The target is the Malectin domain-containing protein from Stentor coeruleus.

Target sequence: MKAIDGLFILTLTFKIVESCSTGKIYDLTYYFESSTNDILTCDNRAPVKAVSPGIYALNGPPALASIWDSKTNTNAYHCTMTEYFFIPALPYYVLITTFGDDYITVKINDVQVSEISTTAQCTYQVDKVATSYIKPGLNKLYIDANNQGSYGLFAYRLKIVSKFAA

Starting binder: DDDDDTVLYELTLEVKFRLPDGTEIERTNIATVFVNEDGEDTDINDAVDAVLRAKDRDDDIEELRVAARELRRRRR

Modelled complex:
Amino acid sequence: MKAIDGLFILTLTFKIVESCSTGKIYDLTYYFESSTNDILTCDNRAPVKAVSPGIYALNGPPALASIWDSKTNTNAYHCTMTEYFFIPALPYYVLITTFGDDYITVKINDVQVSEISTTAQCTYQVDKVATSYIKPGLNKLYIDANNQGSYGLFAYRLKIVSKFAA
Amino acid sequence: DDDDDTVLYELTLEVKFRLPDGTEIERTNIATVFVNEDGEDTDINDAVDAVLRAKDRDDDIEELRVAARELRRRRR
Repeated sequence: MKAIDGLFILTLTFKIVESCSTGKIYDLTYYFESSTNDILTCDNRAPVKAVSPGIYALNGPPALASIWDSKTNTNAYHCTMTEYFFIPALPYYVLITTFGDDYITVKINDVQVSEISTTAQCTYQVDKVATSYIKPGLNKLYIDANNQGSYGLFAYRLKIVSKFAA
Repeated sequence: DDDDDTVLYELTLEVKFRLPDGTEIERTNIATVFVNEDGEDTDINDAVDAVLRAKDRDDDIEELRVAARELRRRRR
């Protein structure tokens, strides 16, 4: 943009950018998964770094890292997470996998992902199509996880494939 | 294929962006990409350049840096 003031320069460059395309298409595969690096806000408490609760192994396909605000604390009944991620090109294929003990709600870019049930208790929700929620550039993932007693936890994975032309 | 290698790269995307409230945050995104490399050409540079052009399409991106590391190579 700042170089555009040189009108004669634009004429001399004569669509070089348009002619540089090789036409090759690449698949960029990106995984965004729950981890102990996530920050959780639970039950009106200050945000904390997630921990592994250490109670249940989520070894389904795929294996997921379960997270909560503490290992054995039954005090947290409600945890939320907001995370941001960057996608460099239009996503062509997006799958989301979740687990919520007891329930999970997912929003992407402030839109609820309806493919993830909010009423399926303690259920692996595997490889649900979420392509329409992801955009090129900055994306926001929001998770609301509810625990109705005992231990809470949730987990997530986004698999995002973008096609881009060089 | 003929002389092509299929190469798996890990891309590390270091992104600085501005939230609506004016706050700047940084994130590191890890992605993978398969490319075919023909002889002396390395498509990874073209792939990296294509990723870097994404910054021009998103006003919220303040800075984008991309590094690529070869993970696996298969000759065909």

All structures and changes in binding were predicted computationally, and none was confirmed by measurement.

## Round 1: Positions 15, 46, 57 and 60

The binder received Val15Tyr, Asp46Glu, Arg57Val and Asp60Ser. On the target, Val15 had touched Phe86, Asp46 had touched Ala166, and Arg57 had hydrogen-bonded to the Pro88 backbone. Asp60 had no steady partner.

The variant was predicted to bind more tightly and became the template. Tyr15 lay against target Phe85 and Phe86 and hydrogen-bonded to the latter's backbone. Glu46 reached Thr22 and hydrogen-bonded to Tyr26, Val57 met Pro136, and Ser60 grazed Leu138. Longer reach at 15 and 46 plausibly helped, though no replacement was isolated.

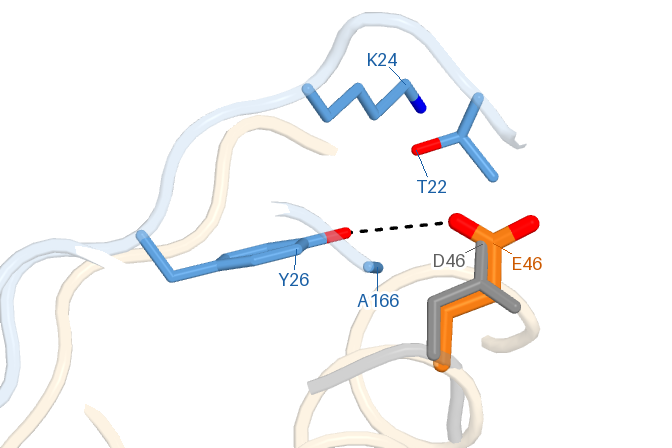
Asp46Glu near target Thr22, Lys24, Tyr26 and Ala166, with the old side chain gray, the new one orange and target residues blue. These views use one predicted model apiece and draw its polar contacts as dashes; only those that persist from model to model count as bonds in the text.

## Round 2: Positions 36, 46, 47 and 50

Asn36Gln in the second strand came with Glu46Arg, Ala47Ser and Ala50Val in the helix. Asn36 had brushed target Lys24, Glu46 and Ala47 had contacted Tyr26, and Ala50 had touched Phe164.

This set was expected to hurt and was dropped. The binder could not be placed reliably, so its contacts were unknown. Reversing the charge at 46, near target Lys24, was one possible cause.

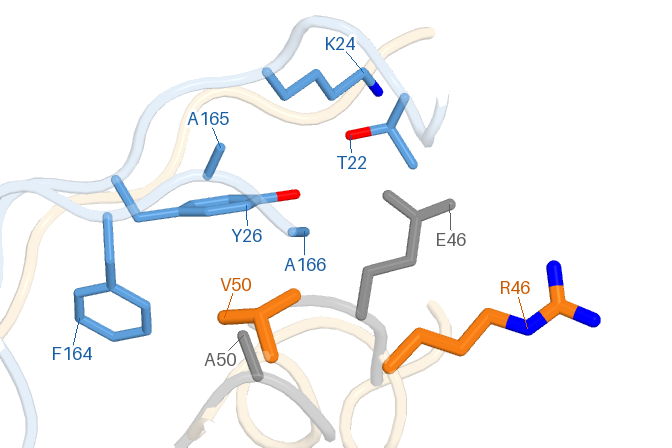
Ala50Val and Glu46Arg, laid onto the earlier pose, near target Lys24, Tyr26, Phe164 and Ala166.

## Round 3: Positions 17 and 54

Phe17Tyr was paired with Ala54Gly. Phe17, in the first strand, had rested against target Tyr84 and Leu138, and helical Ala54 against Pro88.

Predicted binding was essentially unchanged, and the template stayed. Tyr17 kept the same partners, while Gly54 only skimmed target Phe86 and Pro88. Either both replacements mattered little or their effects cancelled.

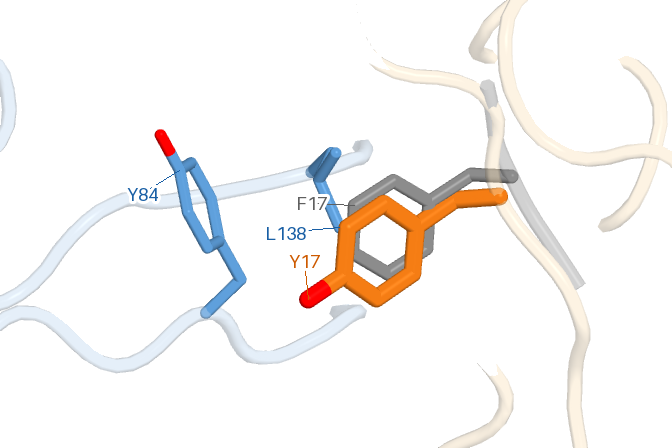
Phe17Tyr beside target Tyr84 and Leu138.

## Round 4: Position 50

Ala50Leu enlarged a helix residue that had touched target Phe164.

It made no clear difference to predicted stability and was not kept. Leu50 spread across target Tyr26, Phe164 and Ala166, while binder Leu13 lost Tyr30. There was evidently room for leucine, but extra contact did not guarantee a gain.

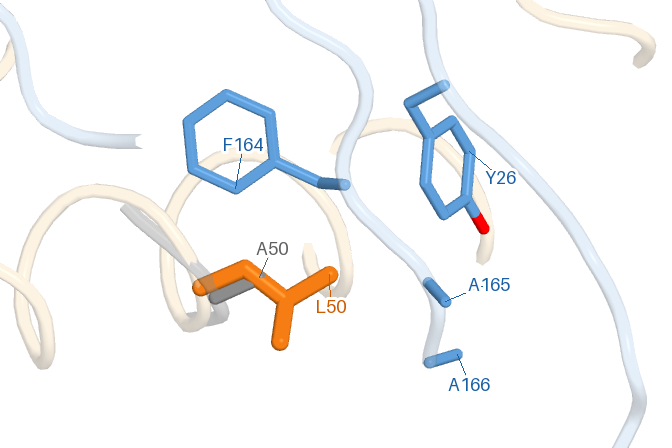
Ala50Leu among target Tyr26, Phe164, Ala165 and Ala166.

## Round 5: Positions 11, 13, 43 and 61

The replacements were Leu11Phe, Leu13Ser, Asp43Gln and Ile61Met. On the target, Leu11 had contacted Leu28, Leu13 had touched Tyr30 and Pro88, and Ile61 had met Phe86. Asp43 had formed a salt bridge with Lys24.

Together they were predicted to destabilize the complex greatly and were discarded. No trustworthy pose emerged. Removing the charge at 43 and making hydrophobic position 13 polar were both plausible causes.

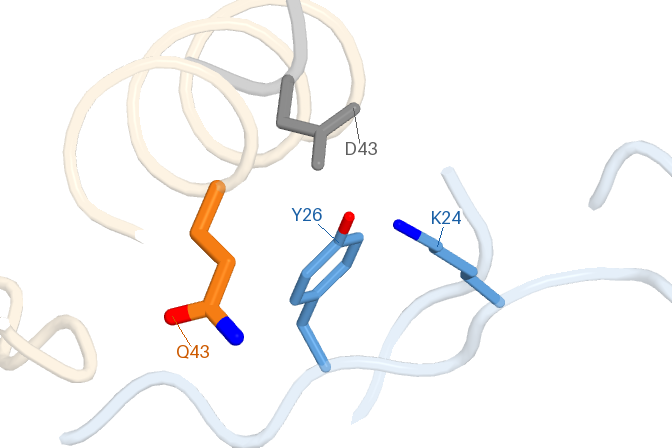
Asp43Gln near target Lys24 and Tyr26.

## Round 6: Positions 17, 27, 32 and 58

This round combined Phe17Met, Arg27Glu, Thr32Val and Asp58His. Phe17 had covered target Tyr84 and Leu138, and Arg27 had made a salt bridge with Glu83. Thr32 had paired backbones with target Thr29, and Asp58 had touched Gly137 and hydrogen-bonded to the Leu138 backbone.

Weaker binding was predicted, so the template stood. The pose shifted, Met17 lost target Tyr84, and Glu27 sat near the like-charged Glu83. His58 touched Phe86 and Gly137 but lacked the hydrogen bond. Val32 preserved the pairing, which uses only main-chain atoms. Charge repulsion probably contributed to the decline.

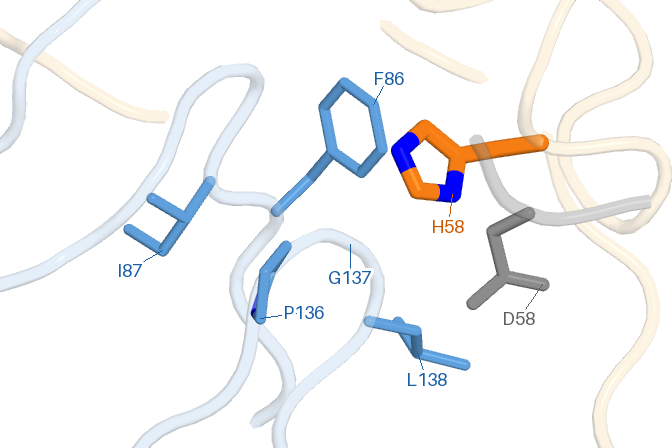
Asp58His near target Phe86, Pro136, Gly137 and Leu138.

## Round 7: Position 46

Glu46Gln neutralized a helix residue that had touched target Thr22 and hydrogen-bonded to Tyr26.

The complex was predicted to be about as stable as before, and Glu46 stayed. Gln46 retained the hydrogen bond and touched target Ala166, suggesting that length and hydrogen bonding mattered more here than negative charge.

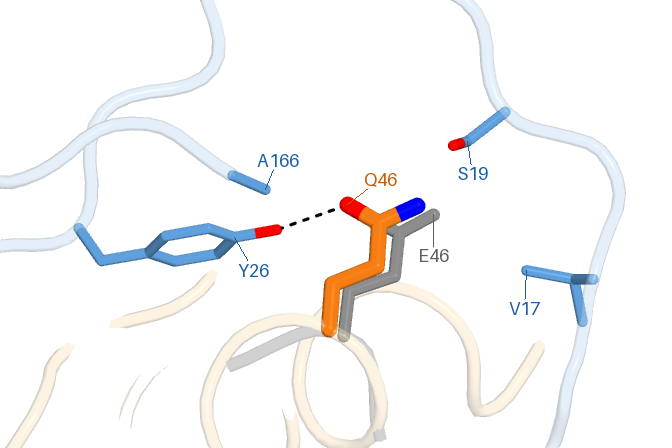
Glu46Gln near target Val17, Ser19, Tyr26 and Ala166, with the old binder laid onto the new pose.

## Round 8: Position 47

Ala47Val added bulk where the binder helix had met target Tyr26.

This replacement was predicted to stabilize the complex and was carried forward. Val47 still touched Tyr26 and gained no new partner. Its extra methyl groups probably fitted the aromatic ring more closely and buried more nonpolar surface.

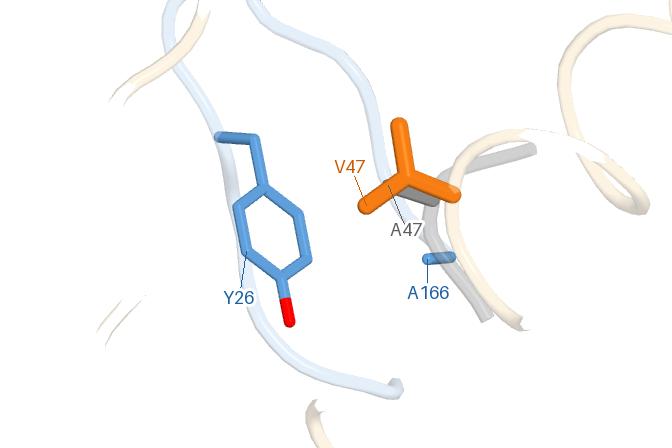
Ala47Val beside target Tyr26 and Ala166.

## Round 9: Positions 50 and 64

Ala50Leu returned, now with Leu64Phe. In this template, Ala50 had touched target Phe164 and Ala166, and the loop residue Leu64 had contacted Phe86.

The pair was expected to help, and both entered the template. Leu50 added target Tyr26 to its partners, Phe64 lay against Phe86, and binder Val57 also reached that ring. Leu50 alone had been neutral, which pointed toward Phe64, but leucine might have behaved differently beside Val47.

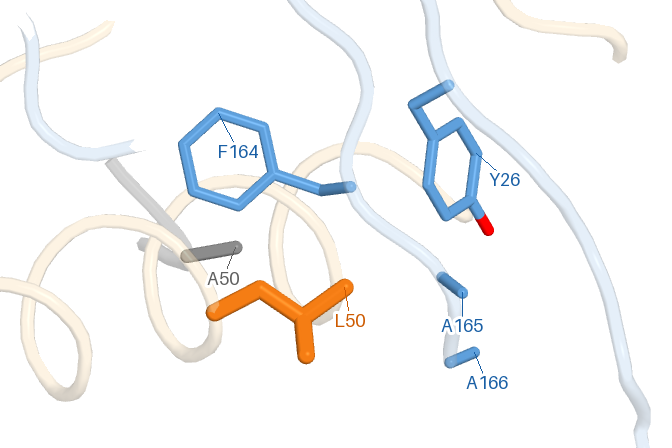
Ala50Leu amid target Tyr26, Phe164, Ala165 and Ala166.

## Round 10: Position 64

Phe64Val shrank the loop residue that had leaned on target Phe86.

The variant was predicted to bind more weakly, so Phe64 remained. Val64 still reached Phe86, but binder Val57 lost Phe86 and Pro88. Despite new contacts elsewhere, the larger ring seemed better at holding this hydrophobic cluster together.

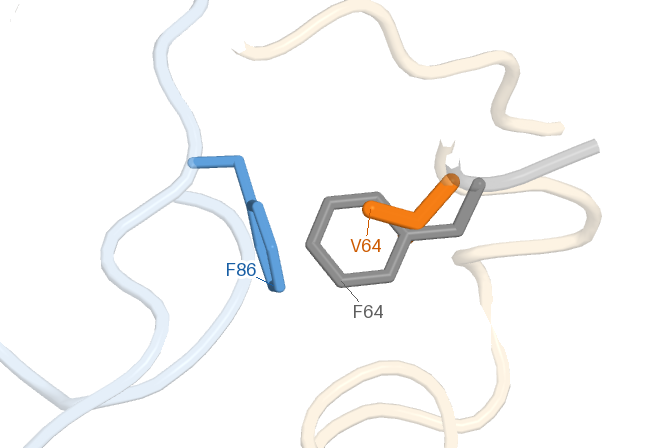
Phe64Val next to target Phe86.

## Round 11: Positions 32, 47, 55 and 64

Thr32Tyr, Val47Ile and Lys55Phe accompanied Phe64Val. On the target, Thr32 had paired with the Thr29 backbone, Val47 had touched Tyr26, and Phe64 had contacted Phe86, which Lys55 only grazed.

The combination was predicted to destabilize the complex and was set aside. Tyr32 kept the pairing and added target Tyr31, Ile47 added Phe164, and Phe55 met Phe86 and Pro88. However, Val64 had no steady contact, and binder Asn29 lost its hydrogen bond to the Phe86 backbone. The added bulk apparently could not make up for losing Phe64.

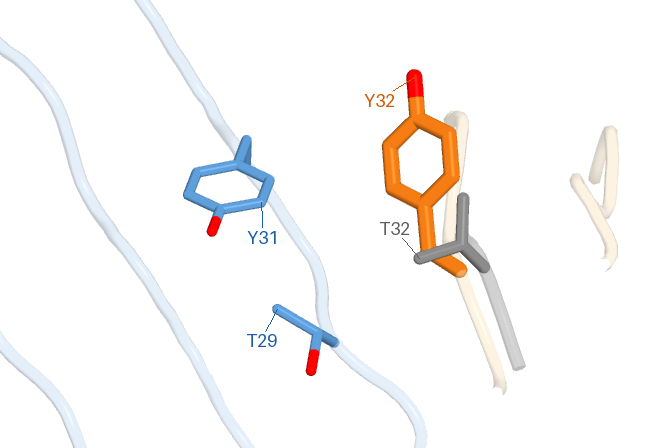
Thr32Tyr beside target Thr29 and Tyr31.

## Round 12: Position 17

Phe17Tyr was tried alone, adding a hydroxyl to the ring that had touched target Tyr84 and Leu138.

It was expected to hurt and was not adopted. Tyr17 kept both partners, but binder Ile25 lost target Tyr84 and binder Asn29 lost Tyr30. The hydroxyl may have disturbed nearby packing. Since round 3 was neutral, any cost seemed to depend on the surrounding sequence.

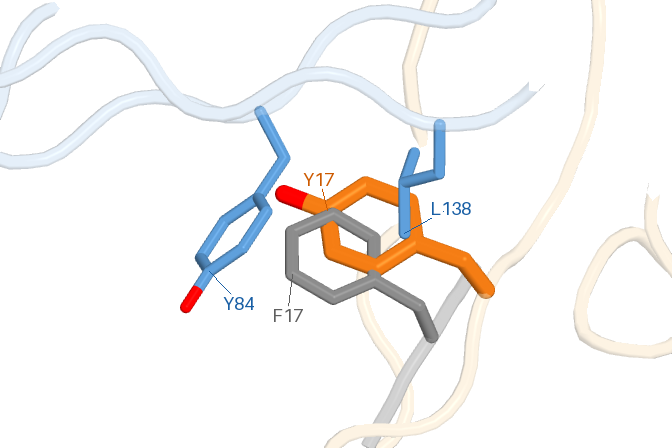
Phe17Tyr with target Tyr84 and Leu138.

## Round 13: Positions 39 and 64

Gly39Asp was combined with Phe64Val. Gly39, in a loop, had no steady target contact, whereas Phe64 had touched target Phe86.

Much weaker binding was predicted, and the template was retained. Val64 still met Phe86, and binder Val57 again lost Phe86 and Pro88. The drop exceeded that of Phe64Val alone, implicating Asp39, although it made no steady contact either. The contacts did not explain this, but the loop may have needed glycine's flexibility.

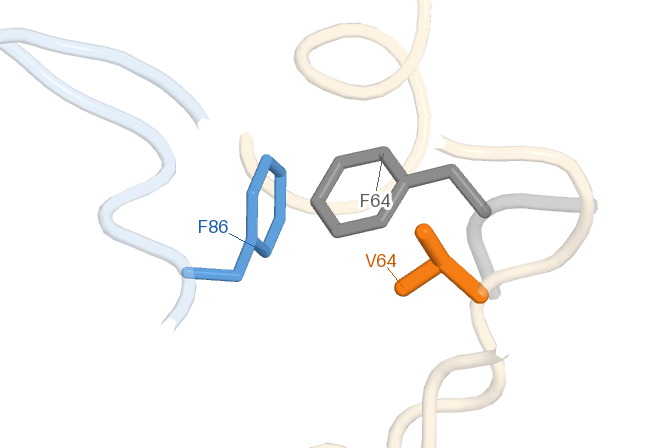
Phe64Val alongside target Phe86.

## Round 14: Positions 13, 33, 46 and 51

Leu13Asn, Val33Leu, Glu46Asp and Val51Arg came together. On the target, Leu13 had touched Pro88, Val33 had met Leu28, and Val51 had contacted Phe164. Glu46 had hydrogen-bonded to Tyr26 and touched Ala166.

A large destabilization was predicted, and none was kept. Asn13 hydrogen-bonded to target Tyr30 and Leu33 added Tyr26, but the shorter Asp46 lost its hydrogen bond and Arg51 found no steady partner. Binder Asp43 also lost its salt bridge. Putting polar groups at hydrophobic positions 13 and 51 probably contributed.

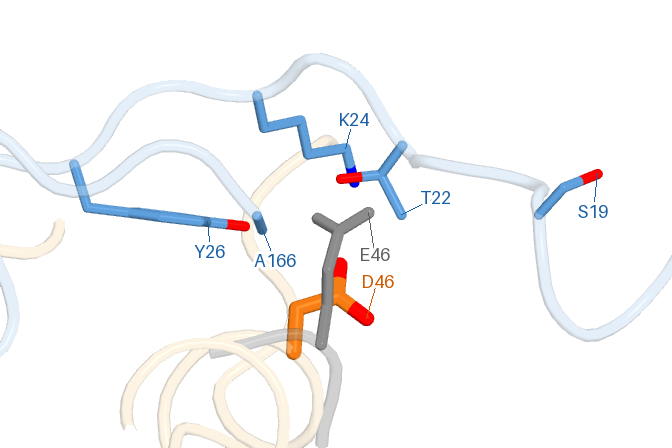
Glu46Asp near target Thr22, Lys24, Tyr26 and Ala166.

## Round 15: Positions 13, 15, 29 and 61

The binder received Leu13Val, Tyr15Pro, Asn29Glu and Ile61Leu. Leu13 had touched target Pro88, and Ile61 had touched Phe86. Tyr15 had covered target Phe85 and Phe86, Asn29 had met Tyr30 and Phe32, and both had hydrogen-bonded to the Phe86 backbone.

These replacements were expected to hurt and were dropped. Val13 and Pro15 touched only target Phe86, Glu29 retained a hydrogen bond there, and Leu61 lost steady contact. Proline removed the tyrosine's ring and hydrogen bond and may also have distorted the strand.

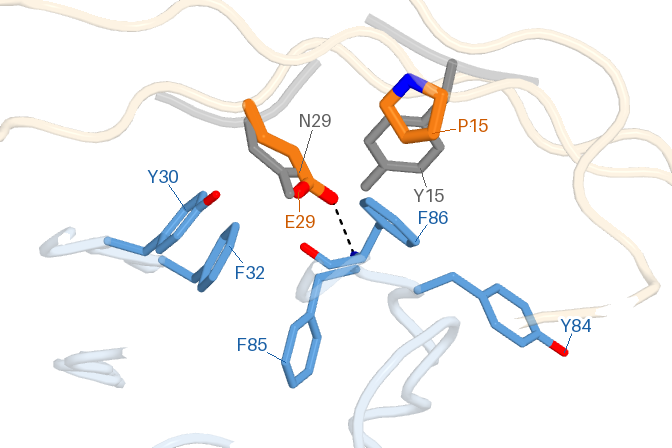
Asn29Glu and Tyr15Pro near target Tyr30, Phe32, Tyr84, Phe85 and Phe86.

## Round 16: Positions 31, 35, 43 and 57

The replacements were Ala31Ser, Val35Ile, Asp43Arg and Val57Ile. On the target, Ala31 had touched Tyr30, Val35 had met Tyr26, and Asp43 had formed its salt bridge with Lys24. Val57 had contacted Phe86, Pro88 and Pro136.

The variant was predicted to bind more weakly, leaving the template unchanged. Ser31 added a hydrogen bond to the target Thr29 backbone and Ile35 kept Tyr26, but Ile57 lost Phe86 and Arg43 faced the positive Lys24. Turning attraction into repulsion was a likely cause, though it was not isolated.

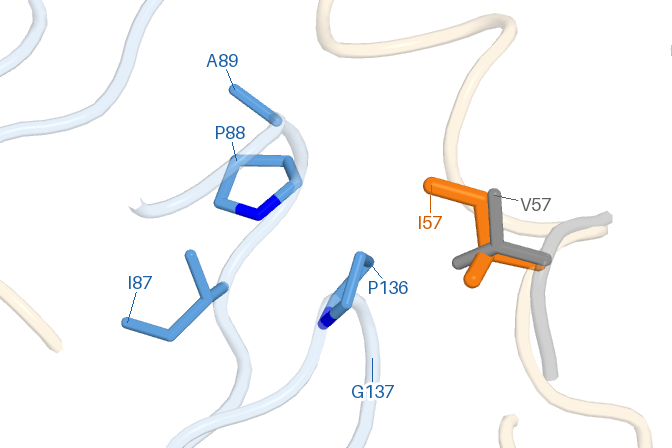
Val57Ile near target Ile87, Pro88, Pro136 and Gly137, with the old binder laid onto the new pose.

## The resulting design

The best design was the round 9 template, carrying Val15Tyr, Asp46Glu, Ala47Val, Ala50Leu, Arg57Val, Asp60Ser and Leu64Phe. It was predicted to bind much more tightly than the starting binder, with a confidently modelled interface.

Final binder: DDDDDTVLYELTLEYKFRLPDGTEIERTNIATVFVNEDGEDTDINEVVDLVLRAKDVDDSIEEFRVAARELRRRRR

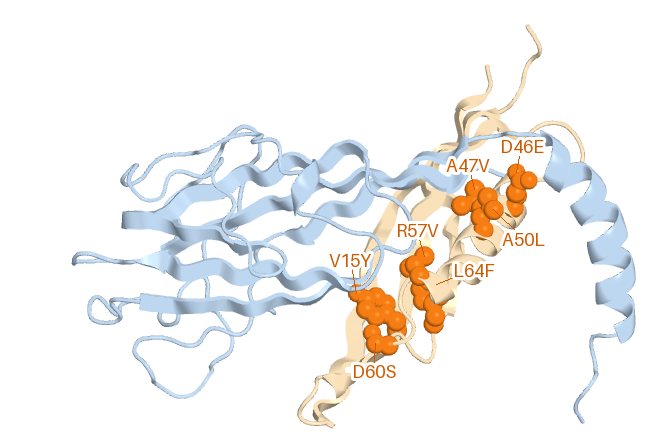
The final complex, with the target pale blue, the binder pale orange and side chains that differ from the start as orange spheres.

## What this target wants

The predictions favored hydrophobic cover over two aromatic patches. Around target Tyr84, Phe86 and Pro88, the binder used Tyr15, Phe17 and Phe64, supported by aliphatic residues at 13, 57 and 61. Around target Tyr26 and Phe164, valine was preferred to alanine at 47, leucine fitted at 50, and Val51 completed the patch.

The favored design also held a set of polar contacts. Binder Arg27 and Asp43 complemented target Glu83 and Lys24, and position 32 paired backbones with Thr29. Binder Tyr15 and Asn29 hydrogen-bonded to the target backbone at Phe86, as did Asp58 at Leu138. At 46, glutamate or glutamine was long enough to hydrogen-bond to target Tyr26.

The clearest things to avoid were valine at 64, aspartate at 39 and, in the final setting, tyrosine at 17. On evidence from combined replacements only, the predictions also disfavored charge reversals at 27, 43 and 46, polar residues at 13 and 51, and proline at 15.